A phenylalanine at the end of a helix offered a broad, nonpolar face to binders of this target, a VapC family toxin from a *Moraxella* type II toxin-antitoxin system. The binder was a nanobody. Every structure and outcome here was computed, and none was measured in a laboratory.

Target: MTKLLIDTDVMIKLTRGNNQAIQLLNTYQKQHQLCVSSINRYELLIGSRNKSELKDLLELLTFFNTLSLNNEIAQMAEKLIIDYNLSHNLQLADALIASTALVNDVGLLSRNKKDFQYTDKINLISYPNS

Starting nanobody: QVQLVESGGGLVQAGGSLRLSCAASGRTFSRYDSGWFRQAPGKEREFVAAIRRSDGSTYYADSVKGRFTISRDNAKNTVYLQMNSLKPEDTAVYYCAAVVAIVYDGVVGFLVAYWGQGTQVTVSS

Numbering runs sequentially along each chain, without an antibody scheme. Initially, the binder's CDR3 loop covered that phenylalanine, the target's Phe63, and nearby leucines, while its Arg52 and Asp105 formed salt bridges. Each design was built from and compared with the incumbent, the best so far. Replaced residues always belong to the binder.

## Design 1: position 31

Leucine went in place of CDR1's Arg31, which lay against the target's Phe63. The predicted effect was strongly negative, and no reliable binding pose emerged. Leucine might seem a natural partner for an aromatic ring, but this peripheral position may prefer a polar residue.

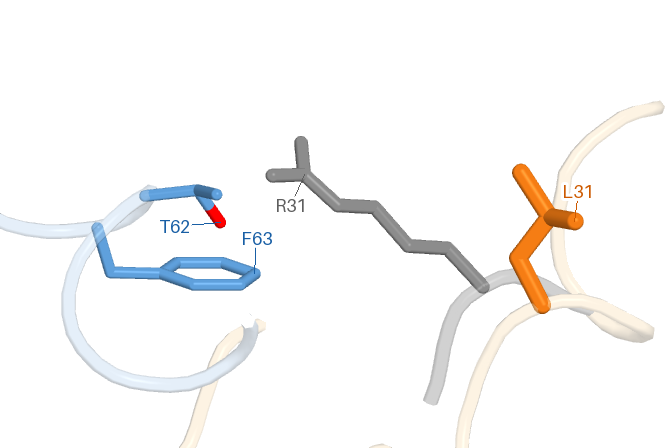
Leucine in place of Arg31 near the target's Thr62 and Phe63, with the old side chain gray, the new orange and the target's residues blue. These views use one predicted model apiece and draw its polar contacts as dashes; the text counts only contacts that most of the models share.

## Design 2: position 31 again

Serine in place of Arg31 shortened the side chain beside the target's Phe63. This was predicted to be neutral, and the incumbent stayed. Serine only grazed the target's Glu59, suggesting that arginine's contact with the ring was dispensable.

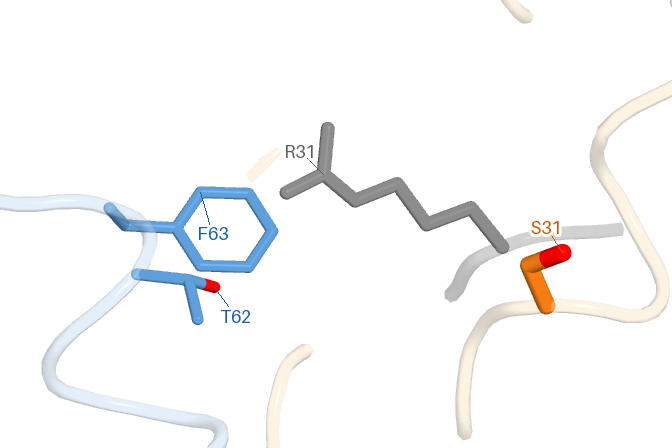
Serine in place of Arg31, near the target's Thr62 and Phe63.

## Design 3: positions 31 and 104

Lysine in place of Arg31, beside the target's Phe63, accompanied glycine in place of CDR3's Tyr104. The tyrosine had packed against the target's Thr15, Ser48 and Glu53 and hydrogen-bonded to the backbone of Leu44, Gly47 and Ser48.

The design was a poorer predicted binder. Lysine found no lasting partner and glycine merely brushed Glu53, although the binder's Ala113 reached Phe63. Losing the tyrosine's contacts was a plausible cause, but neither replacement was tested alone.

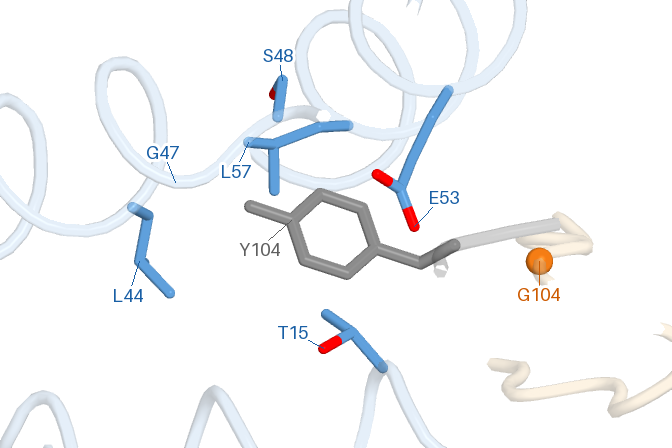
Glycine in place of Tyr104, with the target's Thr15, Leu44, Gly47, Ser48, Glu53 and Leu57.

## Design 4: positions 100 and 107

CDR3 received isoleucine in place of Val100, which touched the target's Leu60 and Phe63, and serine in place of Val107, which touched its Arg16. Superior by the score, this design became the incumbent.

Isoleucine kept valine's partners, while serine made no consistent contact. The binder shifted: its Ile102 reached the target's Leu14 and Ile22, its Arg52 paired with Glu59, and CDR1 lost its packing on Phe63. Fuller nonpolar packing may have helped, though credit could not be divided between the replacements.

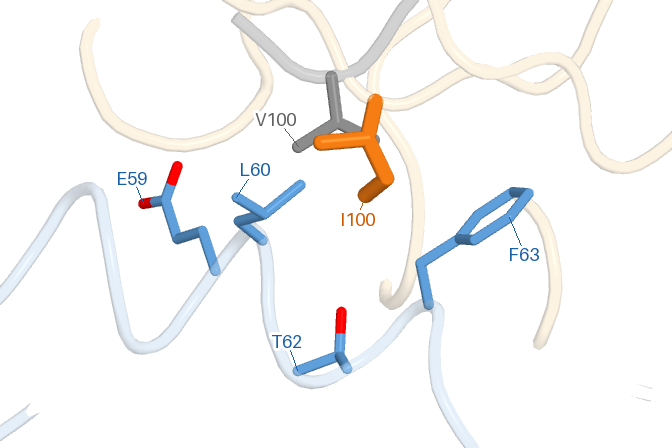
Isoleucine in place of Val100, with the target's Glu59, Leu60, Thr62 and Phe63.

## Design 5: position 102

Leucine was tried in place of Ile102, then nestled among the target's Leu14, Ile22 and Leu60. The replacement was expected to reduce affinity and was dropped. Leucine held Ile22 and Leu60 but lost Leu14. Since the two side chains are isomers, the branching point probably mattered.

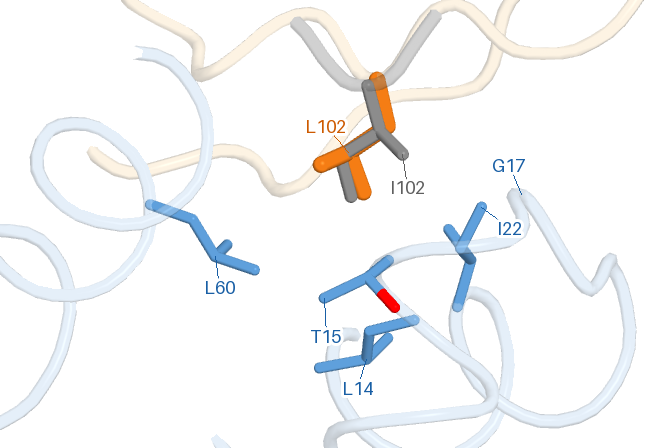
Leucine in place of Ile102, with the target's Leu14, Thr15, Gly17, Ile22 and Leu60.

## Design 6: position 113

Serine in place of Ala113 added a hydroxyl where CDR3 met the target's Phe63. The score was essentially unchanged, so alanine remained. Serine hydrogen-bonded to the target's Gln29 and CDR2 gained polar contacts, but CDR3 lost some packing against Leu14 and Leu60. These changes may have cancelled out.

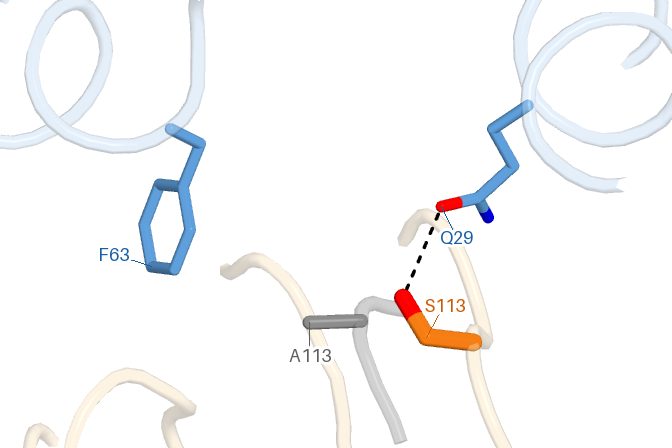
Serine in place of Ala113, near the target's Gln29 and Phe63.

## Design 7: position 104

Alanine went in place of Tyr104, which in the shifted pose rested on the target's Arg16. The predicted effect was neutral, and tyrosine stayed. Alanine still touched Arg16, although the binder's Arg53 lost a salt bridge to Glu59. In this pose the ring apparently contributed little.

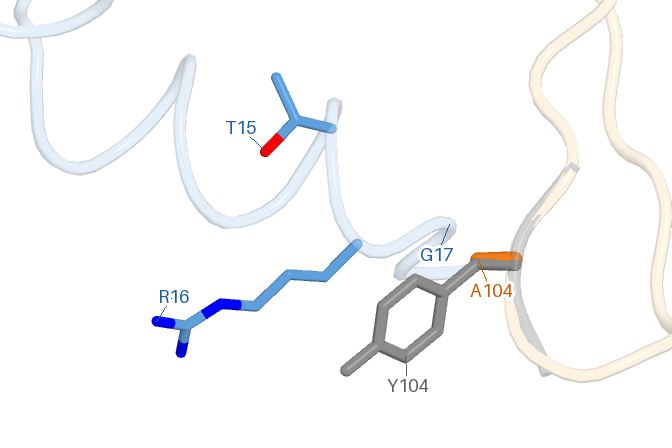
Alanine in place of Tyr104, beside the target's Thr15, Arg16 and Gly17.

## Design 8: position 52

Histidine in place of CDR2's Arg52 altered a residue salt-bridged to the target's Asp56 and Glu59. The result was level with the incumbent by the score and was not retained. Histidine hydrogen-bonded to Glu59, so a polar contact seemed sufficient at this acidic patch.

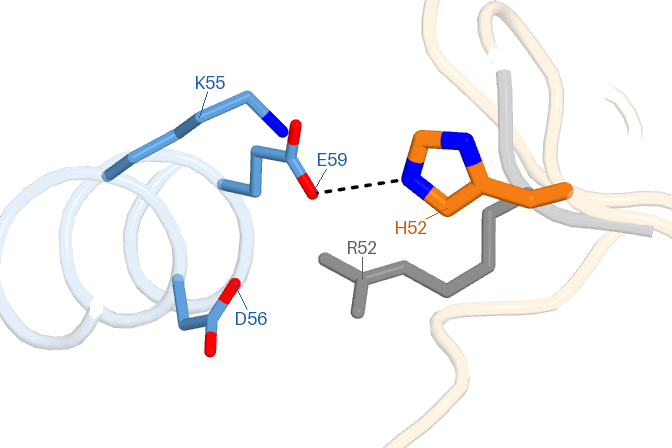
Histidine in place of Arg52, with the target's Lys55, Asp56 and Glu59.

## Design 9: position 54

Asparagine went in place of Ser54, a hydrogen-bond partner of the target's Glu59. No real change in affinity was expected, and serine stayed. The bond persisted, probably because an amide can donate to a carboxylate much as a hydroxyl does.

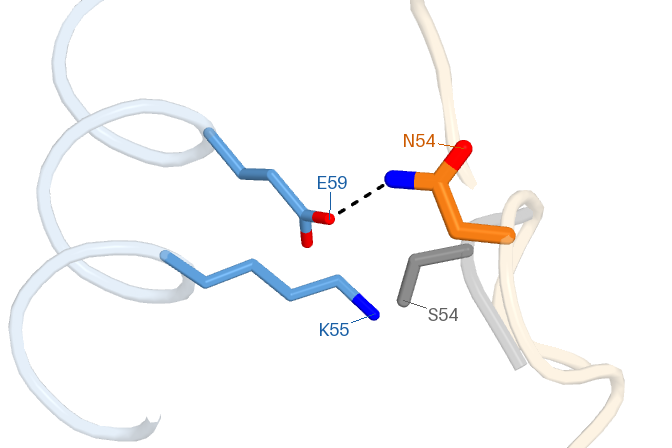
Asparagine in place of Ser54, near the target's Lys55 and Glu59.

## Design 10: position 111

Asparagine was put in place of CDR3's Leu111, which sat against the target's Leu14, Phe63 and Phe64. This was predicted to be highly deleterious, and the complex could not be modelled with confidence. Burying an amide there would likely cost it its hydrogen bonds to water while providing few new ones.

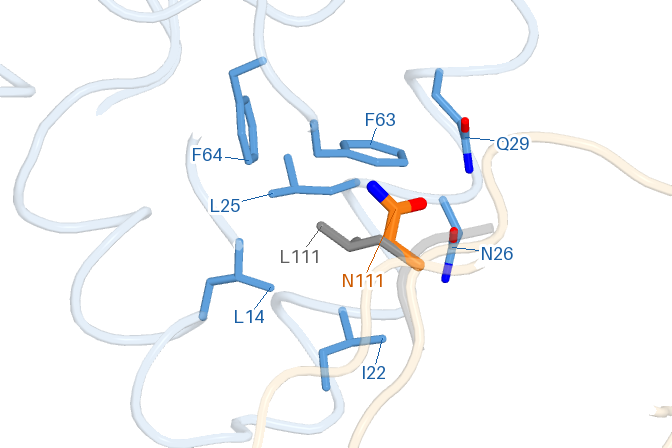
Asparagine in place of Leu111, overlaid on the incumbent's pose near the target's Leu14, Ile22, Phe63 and Phe64.

## Design 11: positions 52 and 109

Glycine in place of Arg52, the partner of the target's Asp56 and Glu59, came with leucine in place of Gly109, which skimmed its Ile22. The design was far inferior by the score, with no dependable pose. Leucine may have crowded the CDR3 turn, or glycine may have left the acidic patch unpartnered; the pair could not be separated.

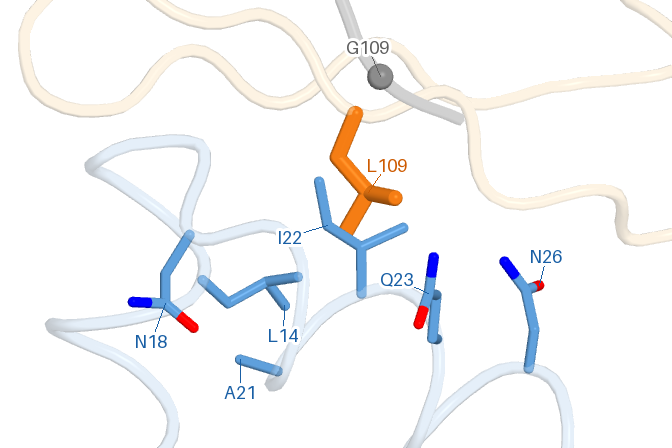
Leucine in place of Gly109, overlaid on the incumbent's pose near the target's Leu14, Asn18, Ile22 and Asn26.

## Design 12: position 99

Methionine went in place of Val99, a CDR3 residue with no regular target contact. The replacement was predicted to be beneficial and was carried forward.

Methionine made no regular contact either. Elsewhere, the binder's Tyr32 regained Phe63, Ile100 reached Glu59, and Ile102 traded Leu14 for Thr15, while Arg52 lost its bridge to Glu59. The effect was presumably indirect, perhaps through the loop's shape.

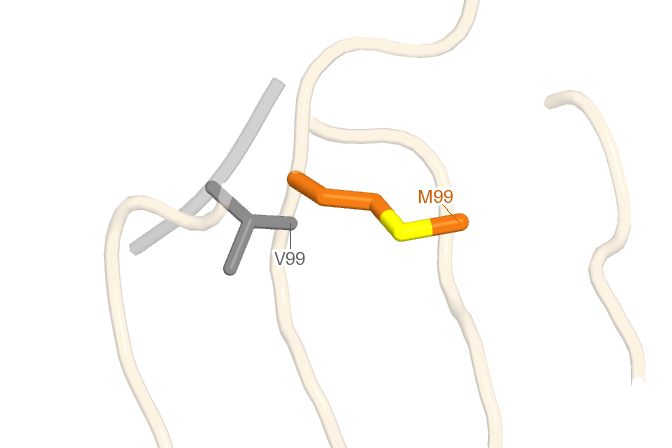
Methionine in place of Val99, with no target residue close enough to draw.

## Design 13: position 101

Isoleucine in place of Ala101 enlarged a residue that only brushed the target's Asp56. This gave a better predicted binder and a new incumbent.

Isoleucine's contact remained marginal, but the pose moved. The binder's Val103 packed against the target's Glu53 and bonded through its backbone to Asp56, while Tyr104 left Arg16 and Arg49. The branched side chain may have favored this loop conformation.

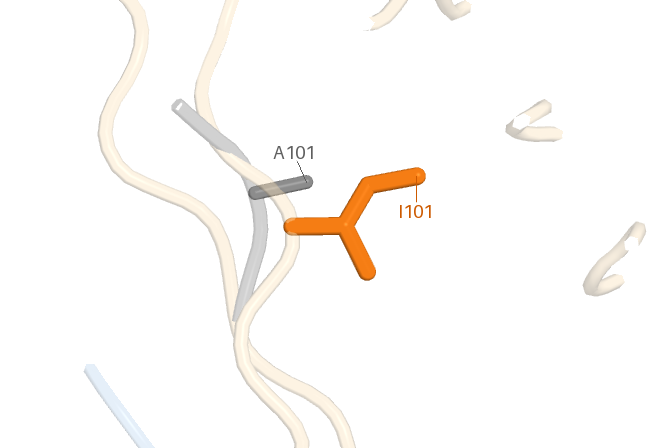
Isoleucine in place of Ala101, with no target residue close enough to draw.

## Design 14: positions 105 and 113

Glycine in place of Asp105 was combined with proline in place of Ala113. Aspartate had formed a salt bridge to the target's Arg49 and a backbone hydrogen bond to Glu53; alanine lay lightly against Asn26 and Gln29.

The pair was predicted to be neutral and was set aside. Glycine made backbone hydrogen bonds with Arg49 and Glu53, as did proline with Asn26 and Gln29, possibly offsetting the lost salt bridge.

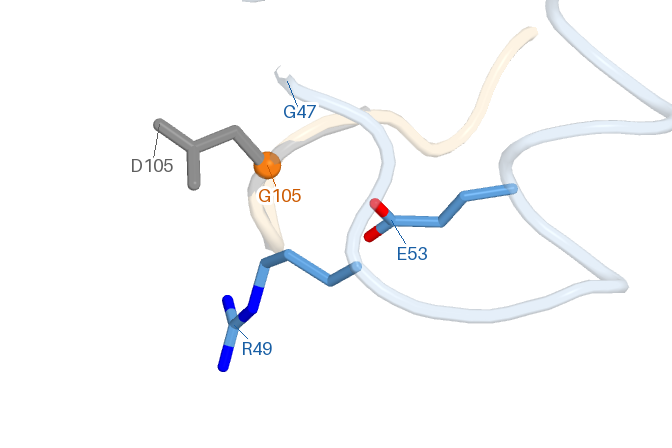
Glycine in place of Asp105, with the target's Gly47, Arg49 and Glu53.

## Design 15: positions 100 and 112

Tyrosine went in place of Ile100, which touched the target's Phe63, and alanine in place of Val112, which packed against its Ile22 and made a backbone hydrogen bond to Asn26. Together they were expected to reduce affinity sharply.

Tyrosine spread over Glu59, Leu60 and Phe63 and bonded to the backbone of Asp56. Alanine kept Asn26 but lost Ile22, and the binder shifted. Either the ring's bulk or the missing valine packing could have been responsible.

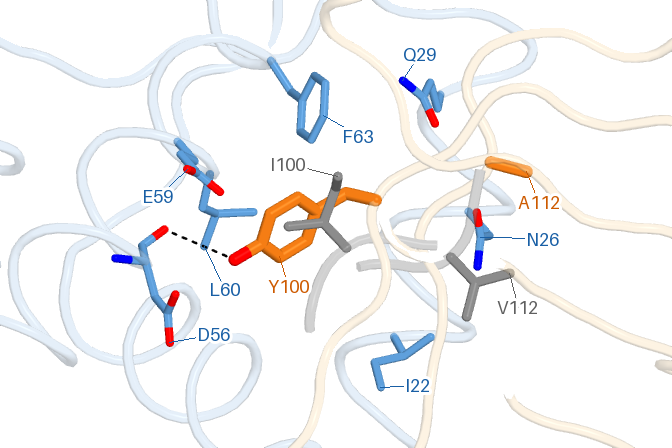
Tyrosine in place of Ile100 and alanine in place of Val112, with the target's Ile22, Asn26, Asp56, Glu59, Leu60 and Phe63.

## Design 16: position 112

Threonine in place of Val112 exchanged a methyl for a hydroxyl beside the target's Ile22 and Asn26. The design was a much poorer predicted binder. Threonine kept the backbone bond and added another hydrogen bond to Asn26, but, like alanine, lost Ile22. Nonpolar packing there apparently outweighed the extra bond.

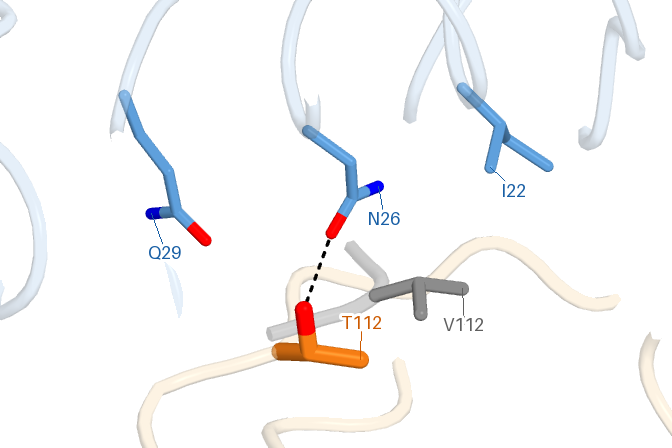
Threonine in place of Val112, with the target's Ile22, Asn26 and Gln29.

## The resulting nanobody

Design 13 was the best overall, far superior to the start by the score and with a confidently predicted interface. It carried Met99, Ile100, Ile101 and Ser107.

Final nanobody: QVQLVESGGGLVQAGGSLRLSCAASGRTFSRYDSGWFRQAPGKEREFVAAIRRSDGSTYYADSVKGRFTISRDNAKNTVYLQMNSLKPEDTAVYYCAAMIIIVYDGSVGFLVAYWGQGTQVTVSS

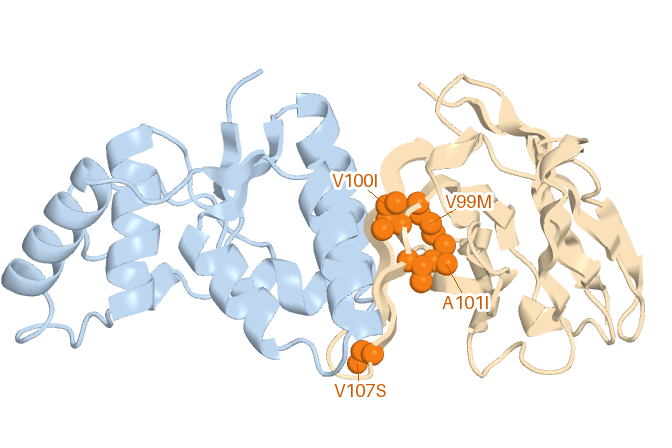
The final complex, with the target pale blue, the binder pale orange and side chains differing from the start as orange spheres.

## What the target wants

The predictions favored aliphatic CDR3 side chains on the target's nonpolar surface: leucine at binder position 111 against Leu14, Leu60, Phe63 and Phe64; valine at 112 against Ile22; and isoleucine at 102 against Thr15, Leu57 and Leu60. Isoleucine at 100 covered Phe63, though it was only introduced as part of a pair. Larger nonpolar residues at 99 and 101 were also favored, apparently as support for the loop.

The polar rim was more forgiving. Position 52 accepted arginine or histidine, and 54 serine or asparagine, facing the target's Asp56 and Glu59 patch. The binder's Tyr104 ended against Ile12, Thr15, Leu44 and Gly47, but its value may depend on the pose.

The predictions disfavored polar replacements at 111 and 112, leucine at 31 or 102 and, less certainly because it was tested in a pair, bulk at 109. Extra hydrogen bonds did not appear to repay lost nonpolar packing with any net gain.